A tryptophan on one of the target's helices offers its broad indole ring to both helices of a 67-residue minibinder. The target is a GyrI-like domain-containing protein from Pseudomonadota. The binder's first helix runs along the site, past aromatic side chains, small helical residues and scattered charges, with the second helix alongside it. The structures and the effects on binding described here all come from computation, and none has been observed experimentally.

Target sequence: MEVVEQGGMTVAGVLVQAPWQRLWDEVPKAWQQVFQRAPELQALQQGPFMDVSLGLVDSAYLQLVGVRLREGAAVPRGFTAVHIPAQKLLRHRHVGPAAGIADSFGAMYAWARRHGVALGDFKLDFGYLPSGDETEHELLAGLLPEVAWRSAHAG

Starting binder: MKKKTKLEEIKQKKSEINNILHSLAMSFARELFRLADIYSEEEIEEIKKEMKKEFEKRKEKLIEKFS

Co-folded model of the target and the binder:
């Protein structure tokens, strides 16, 4: 685990806003929409498929599943895009199936508590594959005070 | 002050619990996405029932750590 400086990025994908009990219904649909467009996204994405946990708004989680866009790439039609400013993140490499990711984030929050590092609710998870056969993820959690994300405008 | 430090600890632990449970829900959603091509709709609903039981069990264990 290490604190890193992450440069700014634009993430584009399908936005889900739902309480946790509906994530099980909505997030799989969002992934289906993203992966149906995987051939189109191949030319636009920087790195693997990913999700962004943007926070909790009125008891609903705000999730964006999709891709980090290459510099200068246009936002695909119908996708939501956000800009995430440069900021410090706690980084952890998760090796194993996606079922273990919650335990890895738990370890990140526990590590932060032990080392006097304050984490917020912002999270990044890189490493999803259309096949579902991924074996590792890059996990990142935002330090407090949180750095505001914003809607990205299509060019 | 001891009271201020205790309040900060409570807020941090609640945030930690919420983020772990959020990640668990996302992991279950990923698993359901993977299984949708393998299992029938009826089988998926049975799997969701078992996931809900596991989620509540893990939530209880996390909350218990505040006791």
């Amino acid at each position: 685990m290490e604190v890193v400086e992450q440069g700014g990025m634009t993430v584009a994908g399908v936005l889900v806003q739902a309480p946790w009990q509906r994530l099980w219904d909505e997030v799989p649909k969002a992934w289906q929409q993203v992966f149906q467009r995987a051939p189109e996204l191949q030319a636009l994405q920087q790195g693997p498929f990913m999700d962004v946990s943007l926070g909790l708004v009125d008891s609903a989680y705000l999730q964006l599943v999709g891709v980090r866009l290459r510099e200068g790439a246009a936002v695909p039609r119908g996708f939501t895009a956000v800009h995430i400013p440069a900021q410090k993140l706690l980084r952890h490499r998760h090796v194993g199936p996606a079922a273990g990711i919650a335990d890895s984030f738990g370890a990140m929050y526990a590590w932060a508590r032990r080392h006097g590092v304050a984490l917020g609710d912002f999270k990044l998870d890189f490493g999803y594959l259309p096949s579902g056969d991924e074996t590792e993820h890059e996990l990142l959690a935002g330090l407090l005070p949180e750095v505001a994300w914003r809607s990205a405008h299509a060019g | 002050m001891k009271k201020k430090t205790k309040l900060e600890e409570i807020k941090q632990k609640k945030s930690e619990i919420n983020n772990i449970l959020h990640s668990l829900a996302m992991s279950f959603a990923r698993e359901l996405f993977r299984l949708a091509d393998i299992y029938s709709e009826e089988e998926i609903e049975e799997i969701k029932k078992e996931m809900k039981k596991e989620f509540e069990k893990r939530k209880e264990k996390l909350i218990e750590k505040f006791s």

Each trial mutates the parent sequence, meaning the best binder so far, and is compared with it.

## Trial 1: Arg34

R34H scores level with the parent sequence and is not kept. The binder's Arg34, on the first helix, lies against the target's loop residue Gly132 and hydrogen-bonds to its backbone. Histidine keeps the contact but loses the bond, which suggests that this bond is dispensable, although small gains farther along the helix could mask a cost.

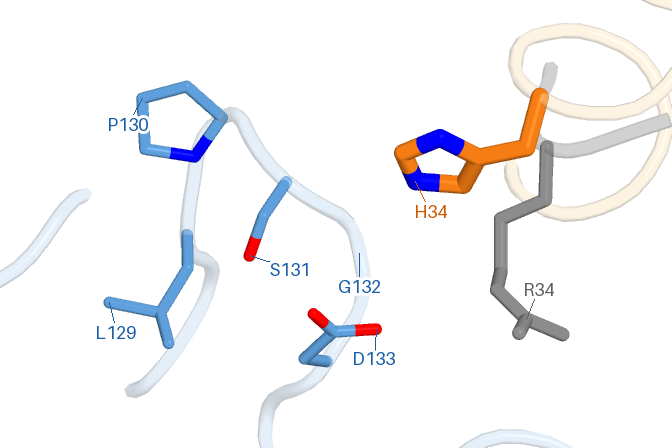
R34H beside target residues Leu129 to Asp133, with the old side chain gray, the new one orange and the target blue. Dashes in these pictures mark polar contacts in a single prediction; the text follows the consensus of the predictions, so the two can differ.

## Trial 2: Glu16 and Phe33

E16R/F33Y is predicted to destabilize the complex, so the parent sequence stands. The binder's Glu16 rests on target Tyr109 and forms a salt bridge with target Arg113; arginine replaces that pairing with neighboring positive charges. Tyr33 keeps the phenylalanine's contacts and adds a hydrogen bond to the backbone of target Pro130. Charge repulsion is the likelier culprit, but this trial alone cannot separate the mutations.

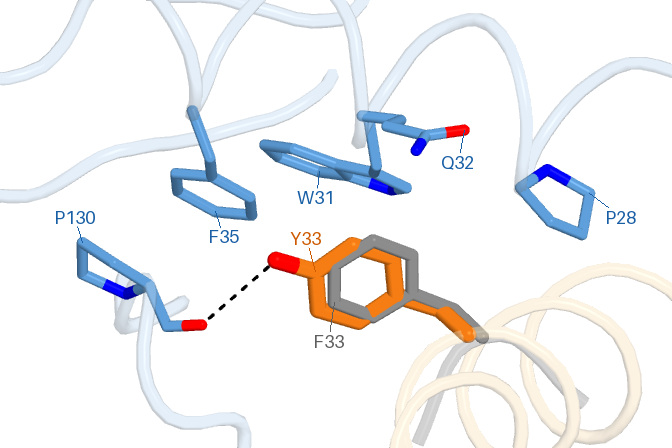
F33Y among target residues Pro28, Trp31, Gln32, Phe35 and Pro130.

## Trial 3: Leu32

With L32Q, predicted affinity falls sharply, and the mutation is rejected. The binder's Leu32 sits on the first helix against target Trp24. The glutamine variant cannot be placed reliably on the target, so there are no new contacts to read. A polar amide may be a poor fit in this hydrophobic neighborhood, or it may disturb the binder's own packing.

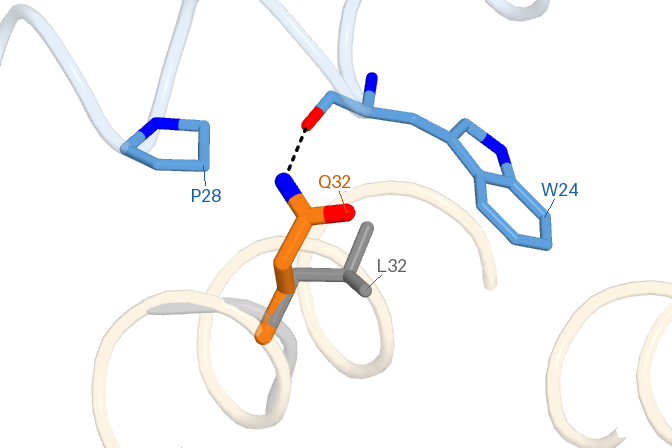
L32Q near target residues Trp24 and Pro28.

## Trial 4: Arg30

R30S scores far below the parent sequence and is discarded. The binder's Arg30 lies along target Ala98 and Tyr128, hydrogen-bonds to the backbone of target Leu129 and forms a salt bridge with target Glu134. With serine, the binding mode becomes uncertain. Presumably the site needs both the reach of arginine and its charged, hydrogen-bonding tip.

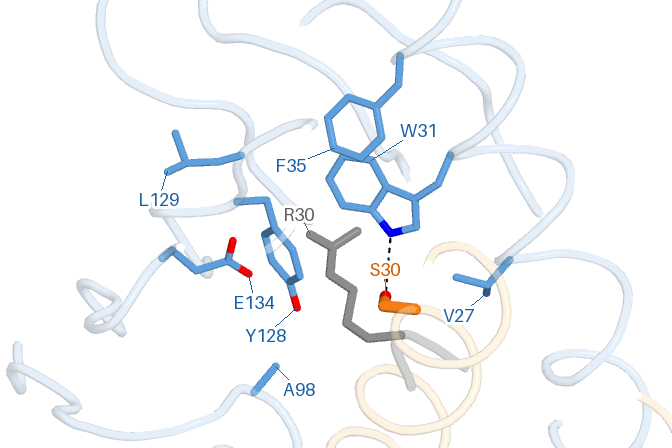
R30S with target residues Ala98, Tyr128, Leu129 and Glu134.

## Trial 5: Asn19

N19D is predicted to destabilize the complex severely and is dropped. The binder's Asn19 hydrogen-bonds to target Tyr109, Asp121 and Lys123, a mixed environment that suits an amide able to both donate and accept. Aspartate keeps the tyrosine bond and pairs with the lysine, but brings negative charge close to Asp121. The binder's His22 also loses its bond to that lysine. A carboxylate on so short a side chain may have little freedom to settle into this network.

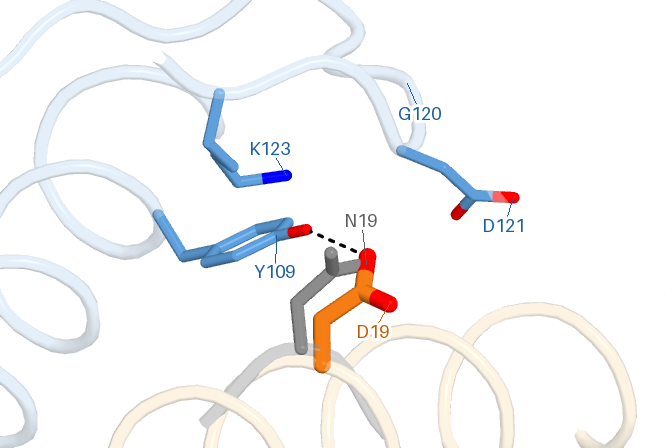
N19D among target residues Tyr109, Asp121 and Lys123.

## Trial 6: Phe33

F33Y on its own leaves predicted affinity essentially unchanged, and phenylalanine stays. Either binder ring nestles among target Pro28, Trp31, Gln32 and Phe35, and the hydroxyl's bond to the target's Pro130 backbone brings no evident benefit. Since tyrosine is tolerated, the loss in trial 2 most likely comes from E16R.

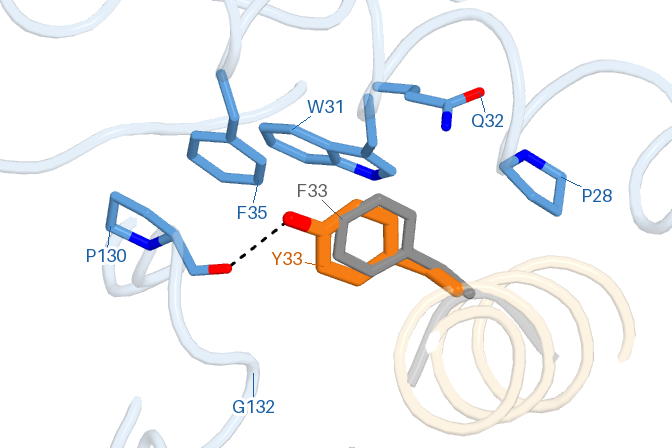
F33Y with target residues Pro28, Trp31, Gln32, Phe35, Pro130 and Gly132.

## Trial 7: Glu16

Predicted affinity falls steeply with E16L, which is not retained. Leucine might in principle cover target Tyr109, but it cannot replace the salt bridge from the binder's Glu16 to target Arg113, and no dependable bound arrangement emerges. Together with the arginine variant, this points to a preference for negative charge here.

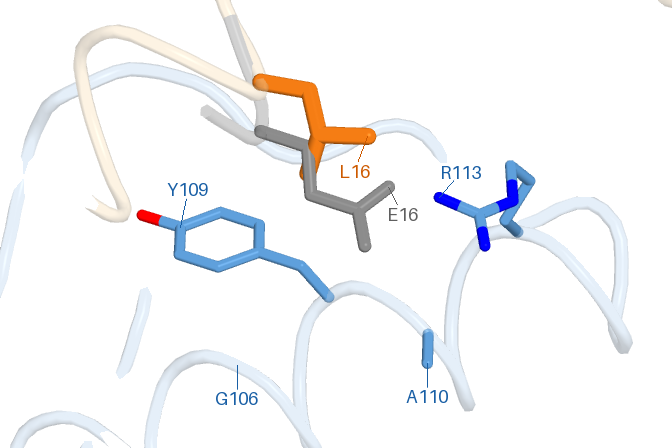
L16 replacing glutamate (E16L) near target residues Tyr109, Ala110 and Arg113.

## Trial 8: Gln12

Q12F scores below the parent sequence and is set aside. The binder's Gln12, early in the first helix, only grazes target Arg113, and phenylalanine finds no lasting partner. The contacts do little to explain the loss, though an exposed aromatic ring may be a liability.

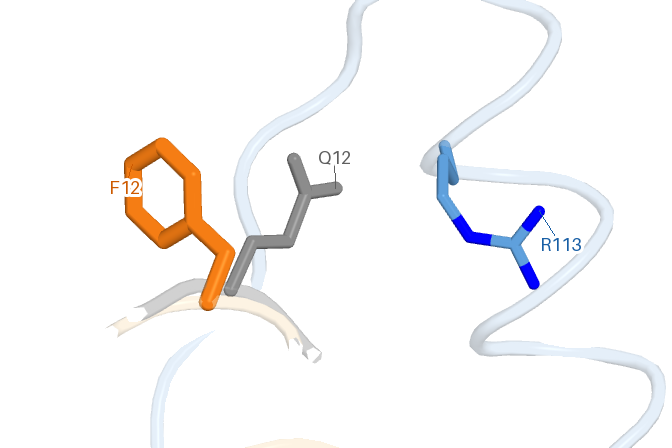
Q12F near target Arg113.

## Trial 9: Asn19 and Ser27

Under N19L/S27F, predicted affinity falls, and neither mutation is kept. The binder's Leu19 still touches target Tyr109 and Lys123 but has none of asparagine's hydrogen bonds. Its Phe27 trades serine's bond to the backbone of target Ala98 for nonpolar contact with target Ala98 and Ala99. The salt bridge from binder Arg58 to target Asp103 disappears too. The new packing apparently fails to repay the lost polar interactions, but neither mutation can be singled out.

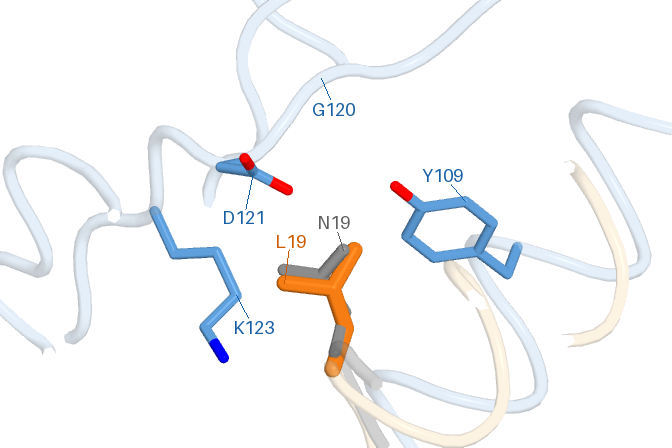
N19L among target residues Tyr109, Asp121 and Lys123.

## Trial 10: Ile20

I20A is predicted to destabilize the complex markedly, leaving the parent sequence in place. The binder's Ile20 fits over target Gly106, where the absence of a side chain leaves room on the helix surface. Alanine makes no sustained contact there. Other links from binder to target go with it, including Leu24 to Ala102 and Arg58 to Asp103, as though underfilling this spot changes how the helices sit.

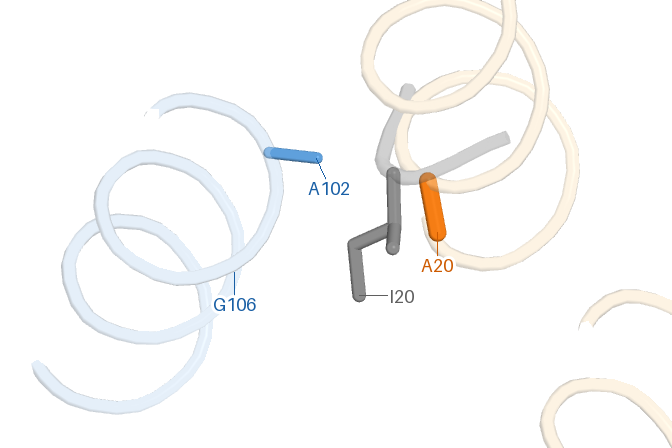
I20A opposite target residues Ala102 and Gly106.

## Trial 11: Glu9 and Ile20

E9D/I20T scores above the parent sequence and takes its place. Binder position 9 has no persistent contact with the target as either acid. Thr20, branched at the beta carbon like isoleucine but smaller, still reaches target Gly106. The binder's Glu16 now meets target Ala110, and its Ala25 gains a backbone hydrogen bond to target Trp24. Threonine may let the helix seat more closely, although the gain belongs to the pair and Asp9 could act indirectly.

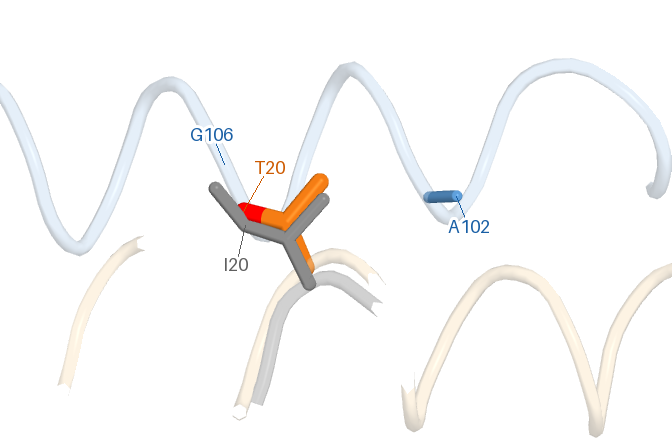
I20T opposite target residues Ala102 and Gly106.

## Trial 12: Ser23

S23A is predicted to stabilize the complex and is carried forward. Both serine and alanine at this binder position face target Ala102 and Phe105, and the serine has no hydrogen bond to the target. Removing its hydroxyl probably avoids burying an unsatisfied polar group, and alanine also favors a helix. Next door, the binder's His22 picks up packing against target Lys123.

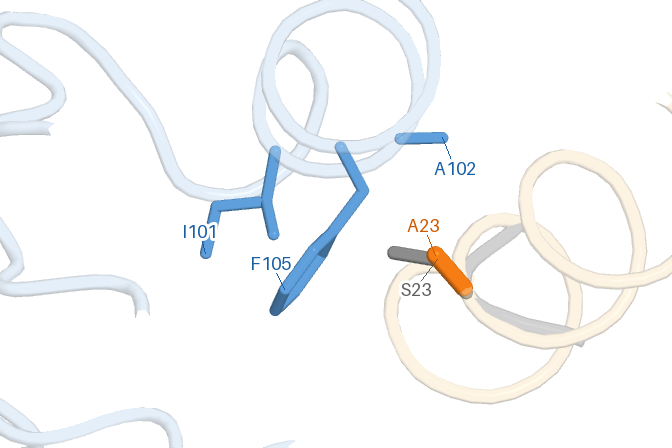
S23A against target residues Ile101, Ala102 and Phe105.

## Trial 13: His22

H22I lowers predicted affinity, so histidine remains. The binder's His22 faces the target's strands, touching Tyr61 and Lys123 and hydrogen-bonding to Gln63 and Lys123. Isoleucine retains only the tyrosine contact. The position seems to need a side chain that serves the polar partners as well as the aromatic one.

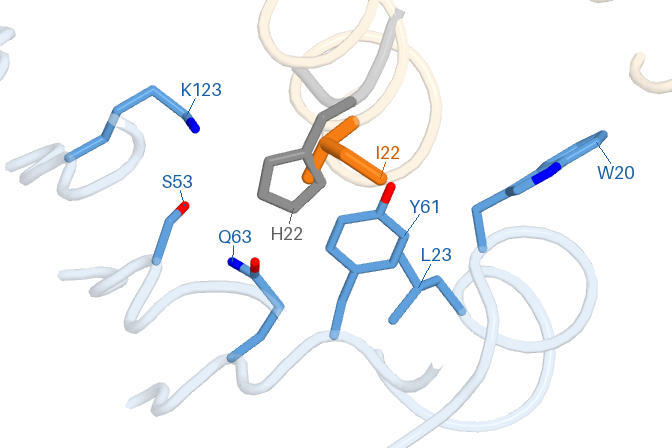
H22I with target residues Tyr61, Gln63 and Lys123.

## Trial 14: Ala25

With A25V, predicted affinity rises, and the variant becomes the parent sequence. The binder's Ala25 meets target Trp24 through a backbone hydrogen bond; valine instead presses its methyl groups against target Trp20, Leu23 and Trp24. Filling this hydrophobic corner plausibly outweighs the contacts that binder Ala29 and Leu32 lose with that same Trp24. It also suggests that the penalty for L32Q involves more than a lost tryptophan contact.

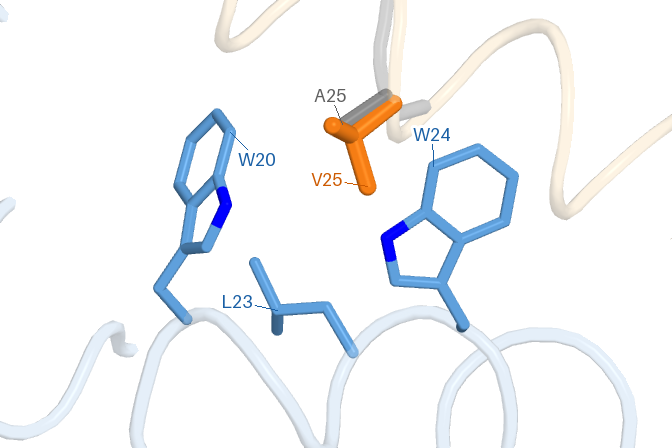
A25V beside target residues Trp20, Leu23 and Trp24.

## Trial 15: Met1

M1L scores about the same as the parent sequence and is not adopted. The binder's Met1, in the loop at its N-terminus, touches target His115, whereas leucine holds no stable contact. This peripheral interaction appears to contribute little.

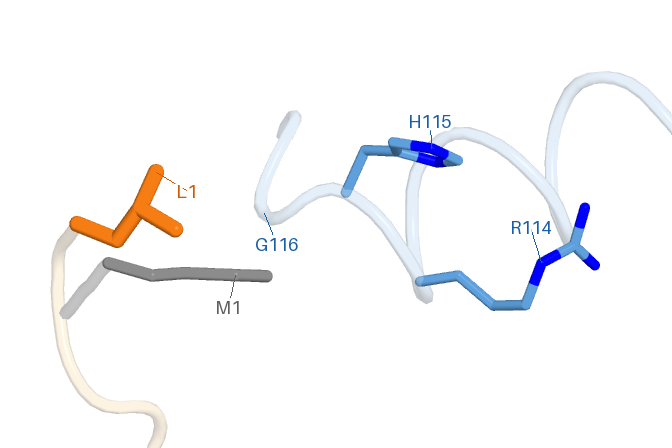
M1L near target residues Arg114, His115 and Gly116.

## Trial 16: Ser15

S15Q is predicted neither to stabilize nor to destabilize the complex appreciably, and serine stays. The binder's Ser15 just brushes target Tyr109, Leu119 and Asp121. The longer glutamine lies against the tyrosine and hydrogen-bonds to the Leu119 backbone, while binder Met1 and Phe66 lose their contacts with target His115 and Arg113. These changes may cancel, or each may be worth little at the rim of the site.

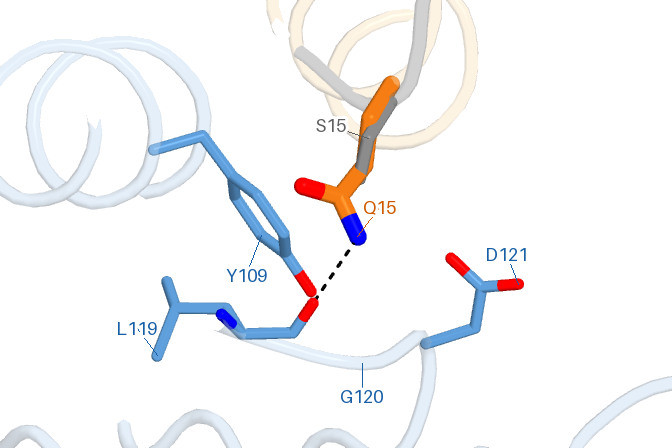
S15Q with target residues Tyr109, Leu119 and Asp121.

## Trial 17: Gln12

Predicted affinity holds steady with Q12M, so the parent sequence is retained. The binder's Gln12 now rests against target Arg113, and methionine does likewise. A flexible, unbranched chain seems sufficient, with or without an amide. Phenylalanine fares less well, though in an earlier parent sequence.

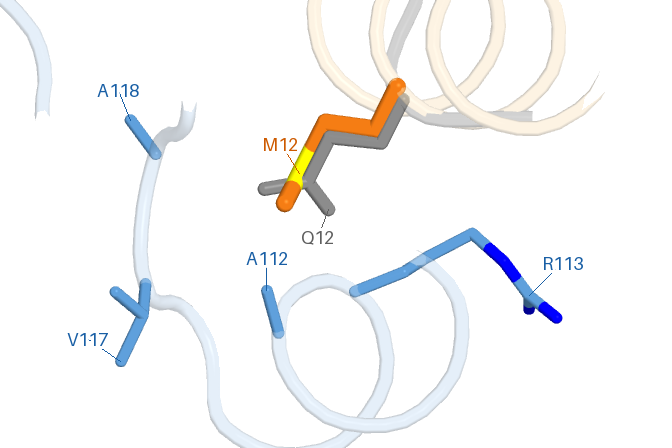
Q12M beside target residues Ala112, Arg113 and Val117.

## Trial 18: Asn19

N19E scores on a par with the parent sequence and is not taken up. In place of the binder's asparagine hydrogen bonds, glutamate forms a salt bridge with target Lys123, touches target Tyr109 and sits close to the like-charged target Asp121. Aspartate has the same charge pairings and does far worse, so charge alone cannot explain that result. Glutamate's extra methylene may allow a better compromise, although the parent sequence also differs between those trials.

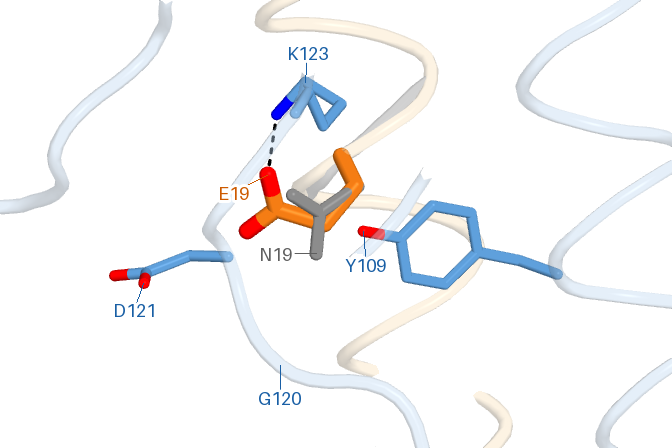
N19E among target residues Tyr109, Asp121 and Lys123.

## What the target favors

The best design carries E9D/I20T/S23A/A25V. It scores far above the starting binder, and its interface is predicted with confidence.

Final binder: MKKKTKLEDIKQKKSEINNTLHALVMSFARELFRLADIYSEEEIEEIKKEMKKEFEKRKEKLIEKFS

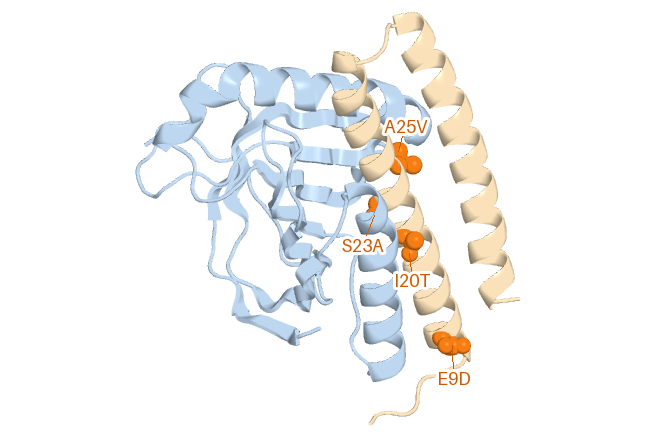
The final complex, with the target pale blue, the binder pale orange and the side chains that differ from the start as orange spheres.

The predictions favor closely matched side chains along the middle of the binder's first helix. Position 20 needs enough bulk to reach target Gly106, which isoleucine and threonine supply and alanine does not. Position 23 prefers a small nonpolar group against target Ala102 and Phe105, and position 25 prefers valine against target Trp20, Leu23 and Trp24. Leucine is favored over glutamine at 32, and either phenylalanine or tyrosine suits 33. On the second helix, binder Met51 and Phe55 help cover target Trp24, though neither is tested.

Around this core, the predictions favor specific polar partners: binder Glu16 for target Arg113, binder His22 for target Gln63 and Lys123, and binder Arg30 for the target's Leu129 backbone and Glu134. Position 19 accepts asparagine or glutamate beside target Tyr109, Asp121 and Lys123. The substitutions tried at binder positions 1, 15 and 34 make little difference. The changes to avoid are a positive charge facing target Arg113 from position 16, aspartate at 19, phenylalanine at 12, a short side chain at 30, and hydrophobic replacements that leave the target's polar groups without their partners.